Worked problems in binder design: a minibinder against a YCII-related domain-containing protein

The target, a YCII-related domain-containing protein from Alphaproteobacteria, has the sequence MALTAKYLFIVSMDVEPEYEDLFNDVYDREHVPNICKVPGVITAYRLKLEEAELSVGSRAANKSAETPQKYMAIYELERADIPGSDAWAAQAEIGLWSTKVRPHTLNRRHELRKIL
The binder, a 93-residue minibinder, starts as SAVVEELRRIYERANEELRGEFRELGLEDAFREYEGKFRAVLEEGERSGDDAAVRAAFGAAAREMIRFIARLVEEEDEDTEILNLAFQLQIDV

Folding the sequences together gives this model.
Amino acid sequence: MALTAKYLFIVSMDVEPEYEDLFNDVYDREHVPNICKVPGVITAYRLKLEEAELSVGSRAANKSAETPQKYMAIYELERADIPGSDAWAAQAEIGLWSTKVRPHTLNRRHELRKIL
Amino acid sequence: SAVVEELRRIYERANEELRGEFRELGLEDAFREYEGKFRAVLEEGERSGDDAAVRAAFGAAAREMIRFIARLVEEEDEDTEILNLAFQLQIDV
């Protein structure tokens, strides 16, 4: 574990199907790199819910009442206040993410976890 | 407007739990101050119809609350649960 990472900020969401390709492209090419410029953001991971889980299993069906979002981003942070910083807000508003992608996202959730 | 209604839903979803958490910490006066700010932002947005301005003001108010609570988490070793509730108000993600 990196000695500077103290928190994980976890952002989960779905996206309107016709915007899915744009969502992934802009997220990977523009949004994640921009957020990683924010002081105290160490690194980021983008994740997609594994579709094979649904086709293998009653386990996915058993969790239908709590259907998880298809997409997730995890940011390693030095401090808990970083997502609330003006620097984060400024980077989050740059480019195509805020104007062309974010309006088509659904079911957004945010979580902060402290690394023990 | 649709923007104001969206922001109101975001606010109302988190507000009651935030009130409870602030009360548990003895911070009811601080909560009322933040509550007043959010209400004023939403009322002005409804009156003005300026969607961009209401989003900006809502974001700023949310960031103020988030930073206050983050200080409690880091400096007072408080639980992250209250900060997670405040992050529900964040729209600049």

Every structure and ranking here is computed, not measured, so real binding could turn out differently. The site on the target combines strands (Tyr7 to Val11 and Arg109 to Lys114), a loop around Arg79 to Ser85, and helical residues including Asp86, Trp88 and Ala89. The binder meets it with helix 3, helix 4 and its C-terminal tail. Each mutant is compared with the current lead and replaces it only by ranking higher.

Problem 1. Binder Val93, in the C-terminal tail, packs against target Val11 and His110, while its backbone hydrogen-bonds to Trp97 and Arg102. What does p.Val93Ile do?

Solution. The mutant ranks worse in the prediction. Ile93 holds no lasting contact with the target, and neighbouring Asp92 loses its packing on Ala89. The extra bulk probably fits poorly at this spot.

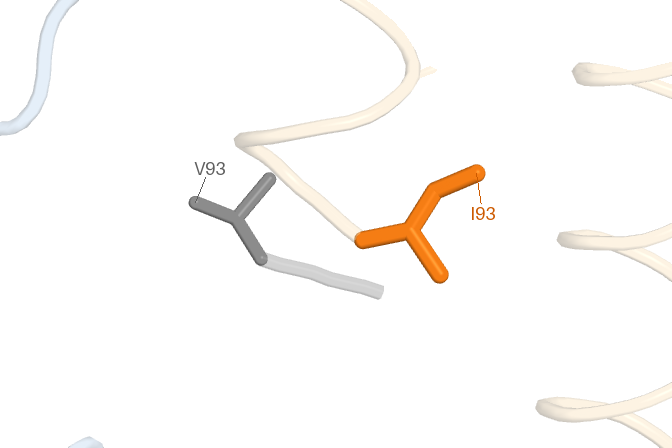
Close-up of p.Val93Ile, with the old side chain gray and the new one orange; target residues would be blue, but none is close enough to be drawn. In every panel, a dashed line is a polar contact in that particular model; some don't hold up in repeat predictions, and the text doesn't count them.

Problem 2. Three substitutions go in together: p.Ala70Lys, p.Gln88Leu and p.Val93His. In the current lead, Ala70 on helix 3 packs on target Ala80 and Asp81, Gln88 on helix 4 hydrogen-bonds to the backbone of His110, and Val93 makes the tail contacts above. How does the mutant fare?

Solution. Predicted affinity falls sharply. The model gives no reliable placement, so new contacts cannot be read. Leucine cannot replace glutamine's side-chain hydrogen bond, but the trio does not show which change does the harm.

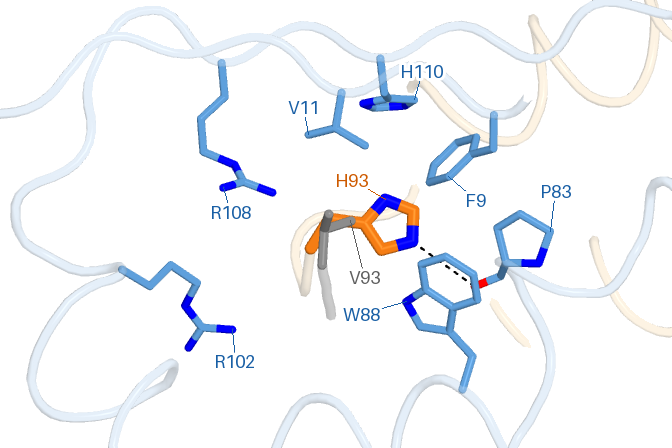
Close-up of p.Val93His, with target residues including Val11, Trp88, Arg102 and His110.

Problem 3. What follows from p.Ala70Glu alone, where the small alanine sits against target Ala80 and Asp81?

Solution. This mutant is expected to be a much weaker binder, and its modelled pose is too uncertain to interpret. Glutamate is larger than alanine and brings a negative charge towards Asp81, so crowding, repulsion or both may be to blame.

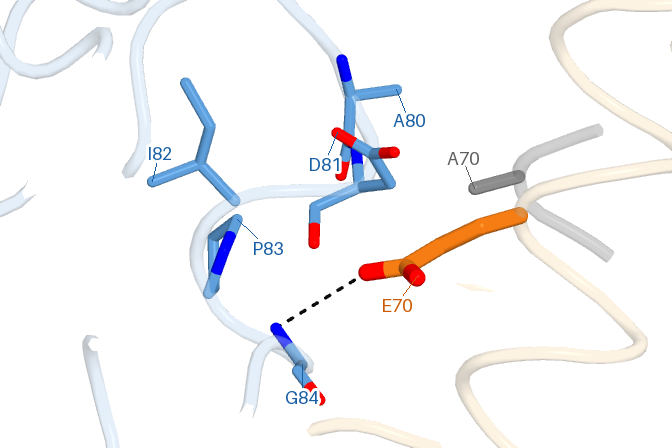
Close-up of p.Ala70Glu, with target residues Ala80, Asp81, Ile82, Pro83 and Gly84.

Problem 4. Now p.Ala70Thr, p.Asn84Leu and p.Gln88Val are combined. Asn84, on helix 4, packs on target Glu111 and Leu112 and hydrogen-bonds through its side chain to the backbone of Leu112. Ala70 and Gln88 have the contacts already described. Better or worse?

Solution. Far worse, by the prediction, again without a dependable pose. Leucine and valine cannot make the side-chain hydrogen bonds of the residues they replace, which is a plausible cost. The separate effects remain unknown.

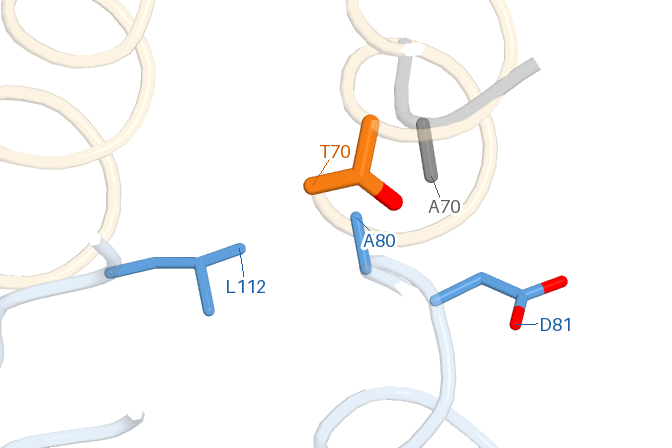
Close-up of p.Ala70Thr, with target residues Ala80, Asp81 and Leu112.

Problem 5. On helix 3, Arg63 and Arg67 both form salt bridges with target Asp86; Arg63 also packs on Gly84 and Ala89, and Arg67 hydrogen-bonds to the backbone of Gly84. On helix 4, Leu83 packs on Leu112. What happens with p.Arg63Lys, p.Arg67Lys and p.Leu83Phe together?

Solution. The mutant comes out far behind in the prediction, and no contacts can be read with confidence. Lysine keeps the positive charge but not arginine's larger, flat head group, so charge alone may not be enough. The phenylalanine could equally be responsible.

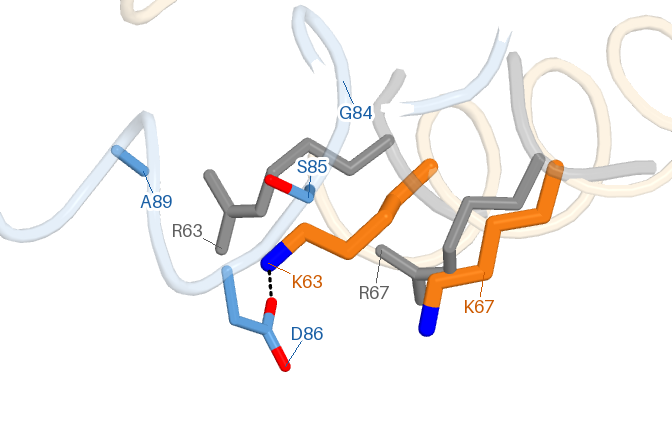
Close-up of p.Arg63Lys and p.Arg67Lys, with target residues Gly84, Ser85, Asp86 and Ala89.

Problem 6. Lysine carries a charge opposite to that of target Asp81. Does p.Ala70Lys, on its own, profit from this in place of alanine's packing on Ala80 and Asp81?

Solution. It is expected to reduce affinity strongly, and the model is unsure where the mutant sits. A favourable charge pairing does not rescue the long side chain, which suggests that space matters more here.

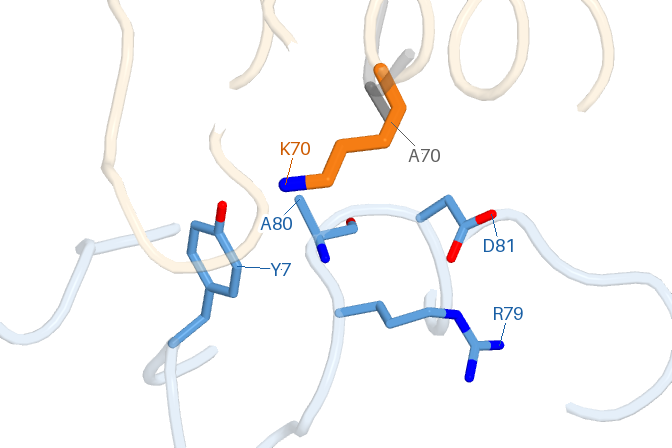
Close-up of p.Ala70Lys laid onto the earlier design's pose, with target residues Tyr7, Arg79, Ala80 and Asp81.

Problem 7. Binder Glu74, on helix 3, packs on target Tyr7, Arg79 and Ala80, and its side chain hydrogen-bonds to the backbone of Ala80. It also lies near Asp81, which has the same charge. Does p.Glu74Ala relieve a strain or remove a support?

Solution. Predicted affinity falls. Ala74 makes no stable contact, Ala70 no longer packs on Ala80, and the salt bridge from binder Asp77 to target Lys114 disappears, although Val93 gains packing on Phe9. The lost hydrogen bond probably outweighs any relief from Asp81.

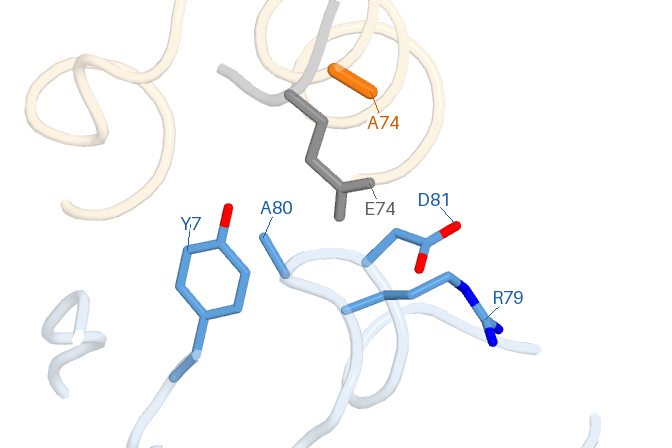
Close-up of p.Glu74Ala, with target residues Tyr7, Arg79, Ala80 and Asp81.

Problem 8. Here p.Glu21Phe and p.Leu25Phe, at helix 1 positions without steady target contact, join p.Val93Ala in the tail, where valine packs on Val11 and His110 and its backbone bonds to Trp97 and Arg102. What is the result?

Solution. The mutant ranks worse. Ala93 only grazes target Ala92 and Arg102, while binder Thr80 gains a hydrogen bond to the backbone of Leu112. Alanine offers less surface for packing, a likely loss, though the helix 1 changes may contribute.

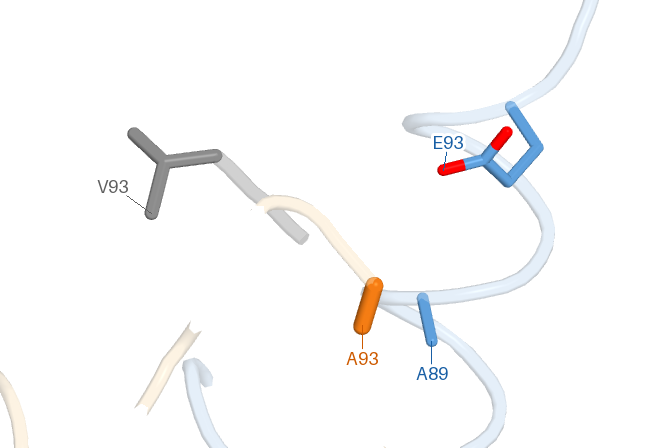
Close-up of p.Val93Ala, with the old binder laid onto the new pose and target residues Ala89 and Glu93.

Problem 9. Methionine is uncharged, flexible and greasy. Can p.Ala70Met improve on alanine's packing against target Ala80 and Asp81?

Solution. No: the prediction places this mutant far below the current lead, with no pose firm enough to analyse. With charge removed from the question, side-chain size is the likeliest problem.

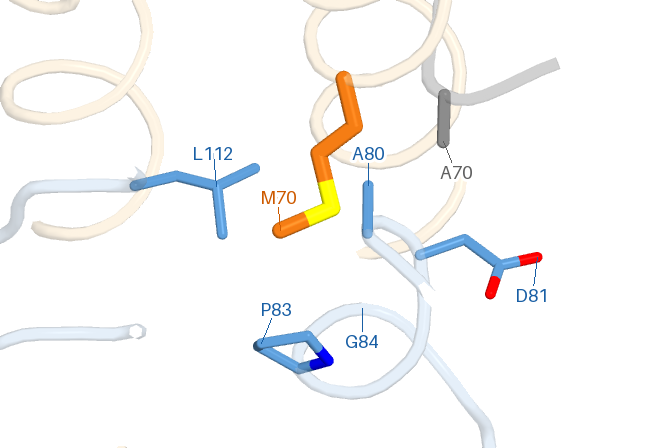
Close-up of p.Ala70Met, with target residues Ala80, Asp81, Pro83, Gly84 and Leu112.

Problem 10. Histidine is polar and can hydrogen-bond. Can p.Glu74His stand in for the glutamate that packs on Tyr7, Arg79 and Ala80 and bonds to the backbone of Ala80?

Solution. It is expected to be a weaker binder. His74 settles on no target residue, and Ala70 loses its packing on Ala80; Val93 again picks up Phe9. Polarity alone apparently does not replace glutamate's hydrogen bond.

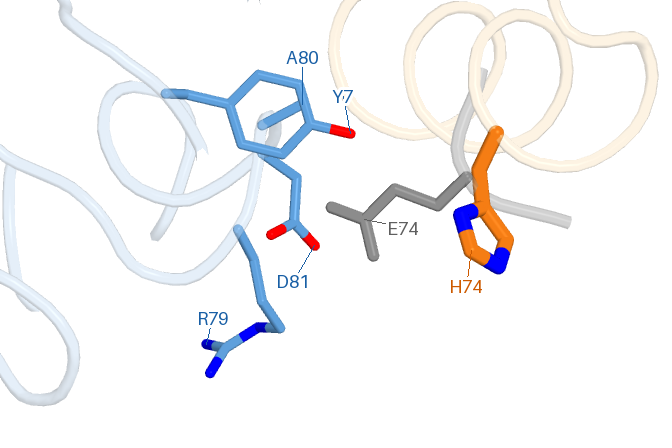
Close-up of p.Glu74His, with target residues Tyr7, Arg79, Ala80 and Asp81.

Problem 11. Target Tyr7 is aromatic. Does p.Glu74Phe gain from placing a ring near it, given what Glu74 already does with Tyr7, Arg79 and Ala80?

Solution. Predicted affinity drops steeply, and the model commits to no clear arrangement. Phenylalanine has no side-chain group to renew the hydrogen bond to Ala80, a probable part of the cost.

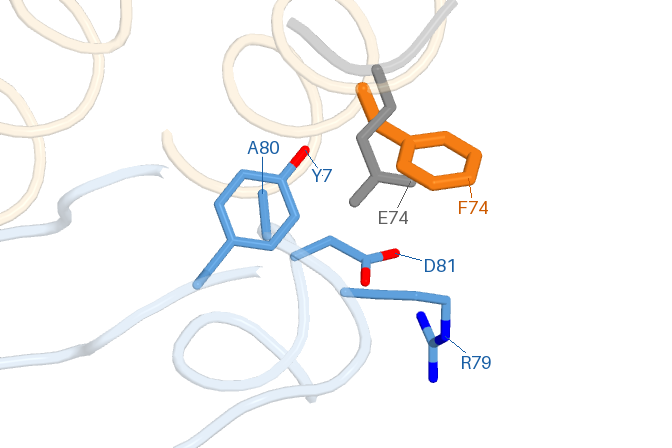
Close-up of p.Glu74Phe, with target residues Tyr7, Arg79, Ala80 and Asp81.

Problem 12. Binder Phe87, on helix 4, packs on target Phe9, Pro83 and Leu112, and its backbone hydrogen-bonds to His110. What does p.Phe87Leu change?

Solution. The mutant comes out far ahead in the prediction and becomes the current lead, so Leu87 is carried forward. It keeps Phe9, Pro83 and the backbone bond but loses Leu112. The contacts do not explain so large a gain; a smaller greasy side chain may simply fit better.

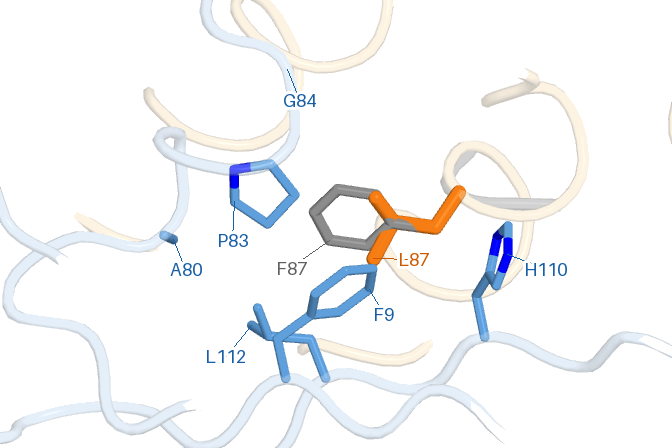
Close-up of p.Phe87Leu, with target residues including Phe9, Pro83, His110 and Leu112.

Problem 13. With Leu87 in place, p.Glu74Leu is tried at the helix 3 position that packs on Tyr7, Arg79 and Ala80 and bonds to the backbone of Ala80. What is the outcome?

Solution. This substitution is expected to reduce affinity greatly. Leu74 packs only on Asp81, and Ala70 loses Ala80, though the backbone of Gln90 gains a bond to His110. A greasy side chain beside a charged aspartate, without the former hydrogen bond, is a likely poor exchange.

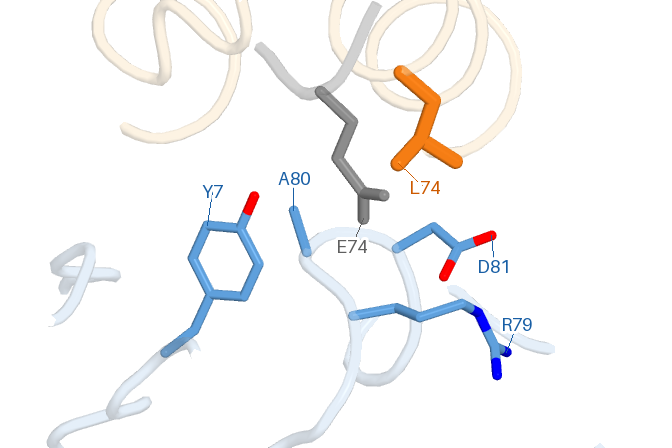
Close-up of p.Glu74Leu, with target residues Tyr7, Arg79, Ala80 and Asp81.

Problem 14. Arg63 packs on target Gly84 and Ala89 and forms a salt bridge with Asp86. Can p.Arg63Val manage with packing alone?

Solution. The mutant ranks far worse, and its pose is not trustworthy. Valine is uncharged and cannot form the salt bridge with Asp86, which probably accounts for much of the fall.

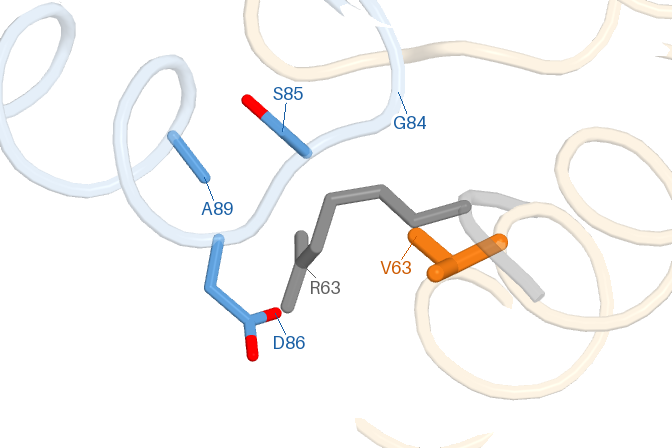
Close-up of p.Arg63Val, with target residues Gly84, Ser85, Asp86 and Ala89.

Problem 15. Asn84 packs on target Glu111 and Leu112 and hydrogen-bonds to the backbone of Leu112. What does p.Asn84Thr do?

Solution. It is expected to enhance affinity, and Thr84 joins Leu87 in the current lead. The side-chain hydrogen bond and the Glu111 packing remain, while Leu83 now packs on Ala80 and Gln88 on His110. Threonine probably succeeds because it is small yet still able to hydrogen-bond.

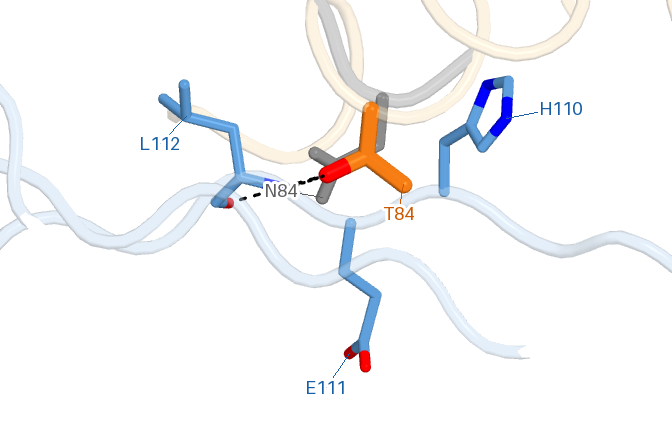
Close-up of p.Asn84Thr, with target residues His110, Glu111 and Leu112.

Problem 16. Leu87 now packs on target Phe9, Pro83 and Leu112, with its backbone bonded to His110. How does p.Leu87Arg behave?

Solution. Predicted affinity collapses, and the computed pose is too doubtful to yield contacts. A long, charged side chain is likely to be unwelcome among these greasy neighbours.

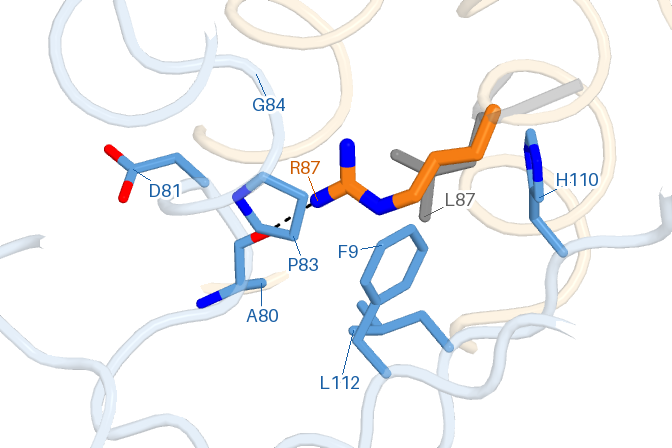
Close-up of p.Leu87Arg, with target residues including Phe9, Pro83, His110 and Leu112.

Problem 17. Three substitutions arrive together: p.Asn15Asp on helix 1, p.Lys37Arg on helix 2, and p.Gln90Asn in the tail. The first two positions have no steady target contact; Gln90 hydrogen-bonds through its side chain to the backbone of Pro83. Does the set help?

Solution. The mutant ranks better, and all three changes enter the current lead. Asn90 keeps the bond to Pro83, as its amide group allows, while Leu87 loses its packing on that residue. These contacts do not explain the gain, and the credit cannot be divided.

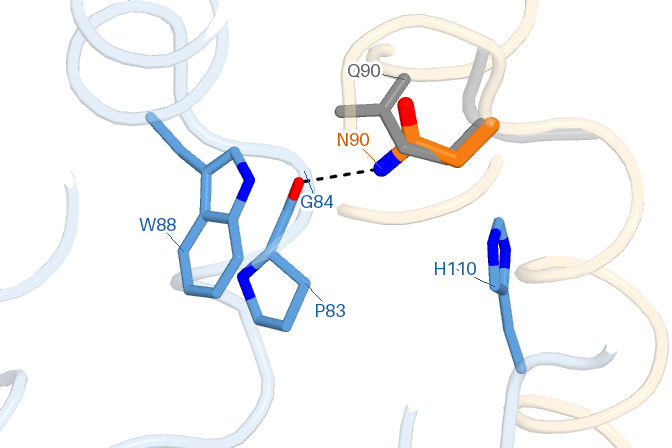
Close-up of p.Gln90Asn, with target residues Pro83, Gly84, Trp88 and His110.

Problem 18. Leu83 packs on target Ala80 and Leu112. What does p.Leu83Phe, now alone, do to the current lead?

Solution. It falls far behind in the prediction. Phe83 retains both contacts, and Leu87 gains packing on His110 and Glu111. Yet Val73 loses Tyr7, Glu74 loses Arg79, and Thr84 loses its bond to Leu112. The larger ring probably disturbs its neighbours.

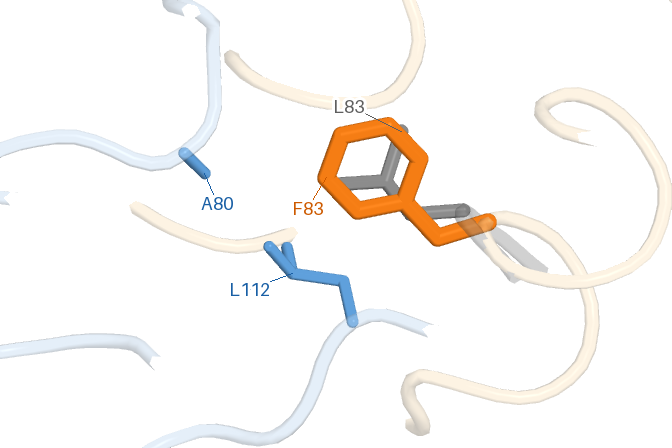
Close-up of p.Leu83Phe, with target residues Ala80 and Leu112.

The best design overall is therefore the lead from Problem 17, carrying p.Asn15Asp, p.Lys37Arg, p.Asn84Thr, p.Phe87Leu and p.Gln90Asn. It is predicted to rank far above the start: SAVVEELRRIYERADEELRGEFRELGLEDAFREYEGRFRAVLEEGERSGDDAAVRAAFGAAAREMIRFIARLVEEEDEDTEILTLALQLNIDV

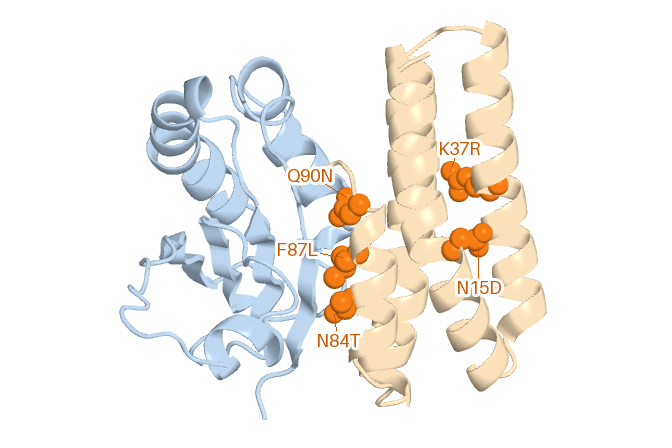
The whole final complex, with the target pale blue, the binder pale orange, and the side chains that differ from the start shown as orange spheres.

What does this target want from a binder? The predictions favor a helix 3 with arginine at 63 and 67, facing target Asp86. Losing the charge at 63 is costly; whether lysine would serve at either position is unsettled, because it was tried only alongside another change. Position 70 should stay small: glutamate, lysine and methionine each fail there alone. Position 74 favors glutamate, which bonds to the backbone of Ala80 despite nearby Asp81; alanine, histidine, phenylalanine and leucine all rank lower.

On helix 4, leucine suits position 83 and phenylalanine does not. Threonine at 84 keeps a hydrogen bond to the backbone of Leu112. Position 87 calls for a greasy side chain of moderate size, with leucine ahead of phenylalanine and arginine strongly disfavored. Glutamine at 88 bonds to the backbone of His110, but its replacements came only in groups, so its importance is uncertain.

In the tail, valine at 93 is the best choice seen. Isoleucine alone ranks lower, while the evidence against alanine and histidine is mixed with other changes. Asparagine at 90 is compatible with a good design, though its own share is unknown. Above all, the predictions advise against bulk at 70, charge at 87, and giving up the polar contacts at 63 and 74.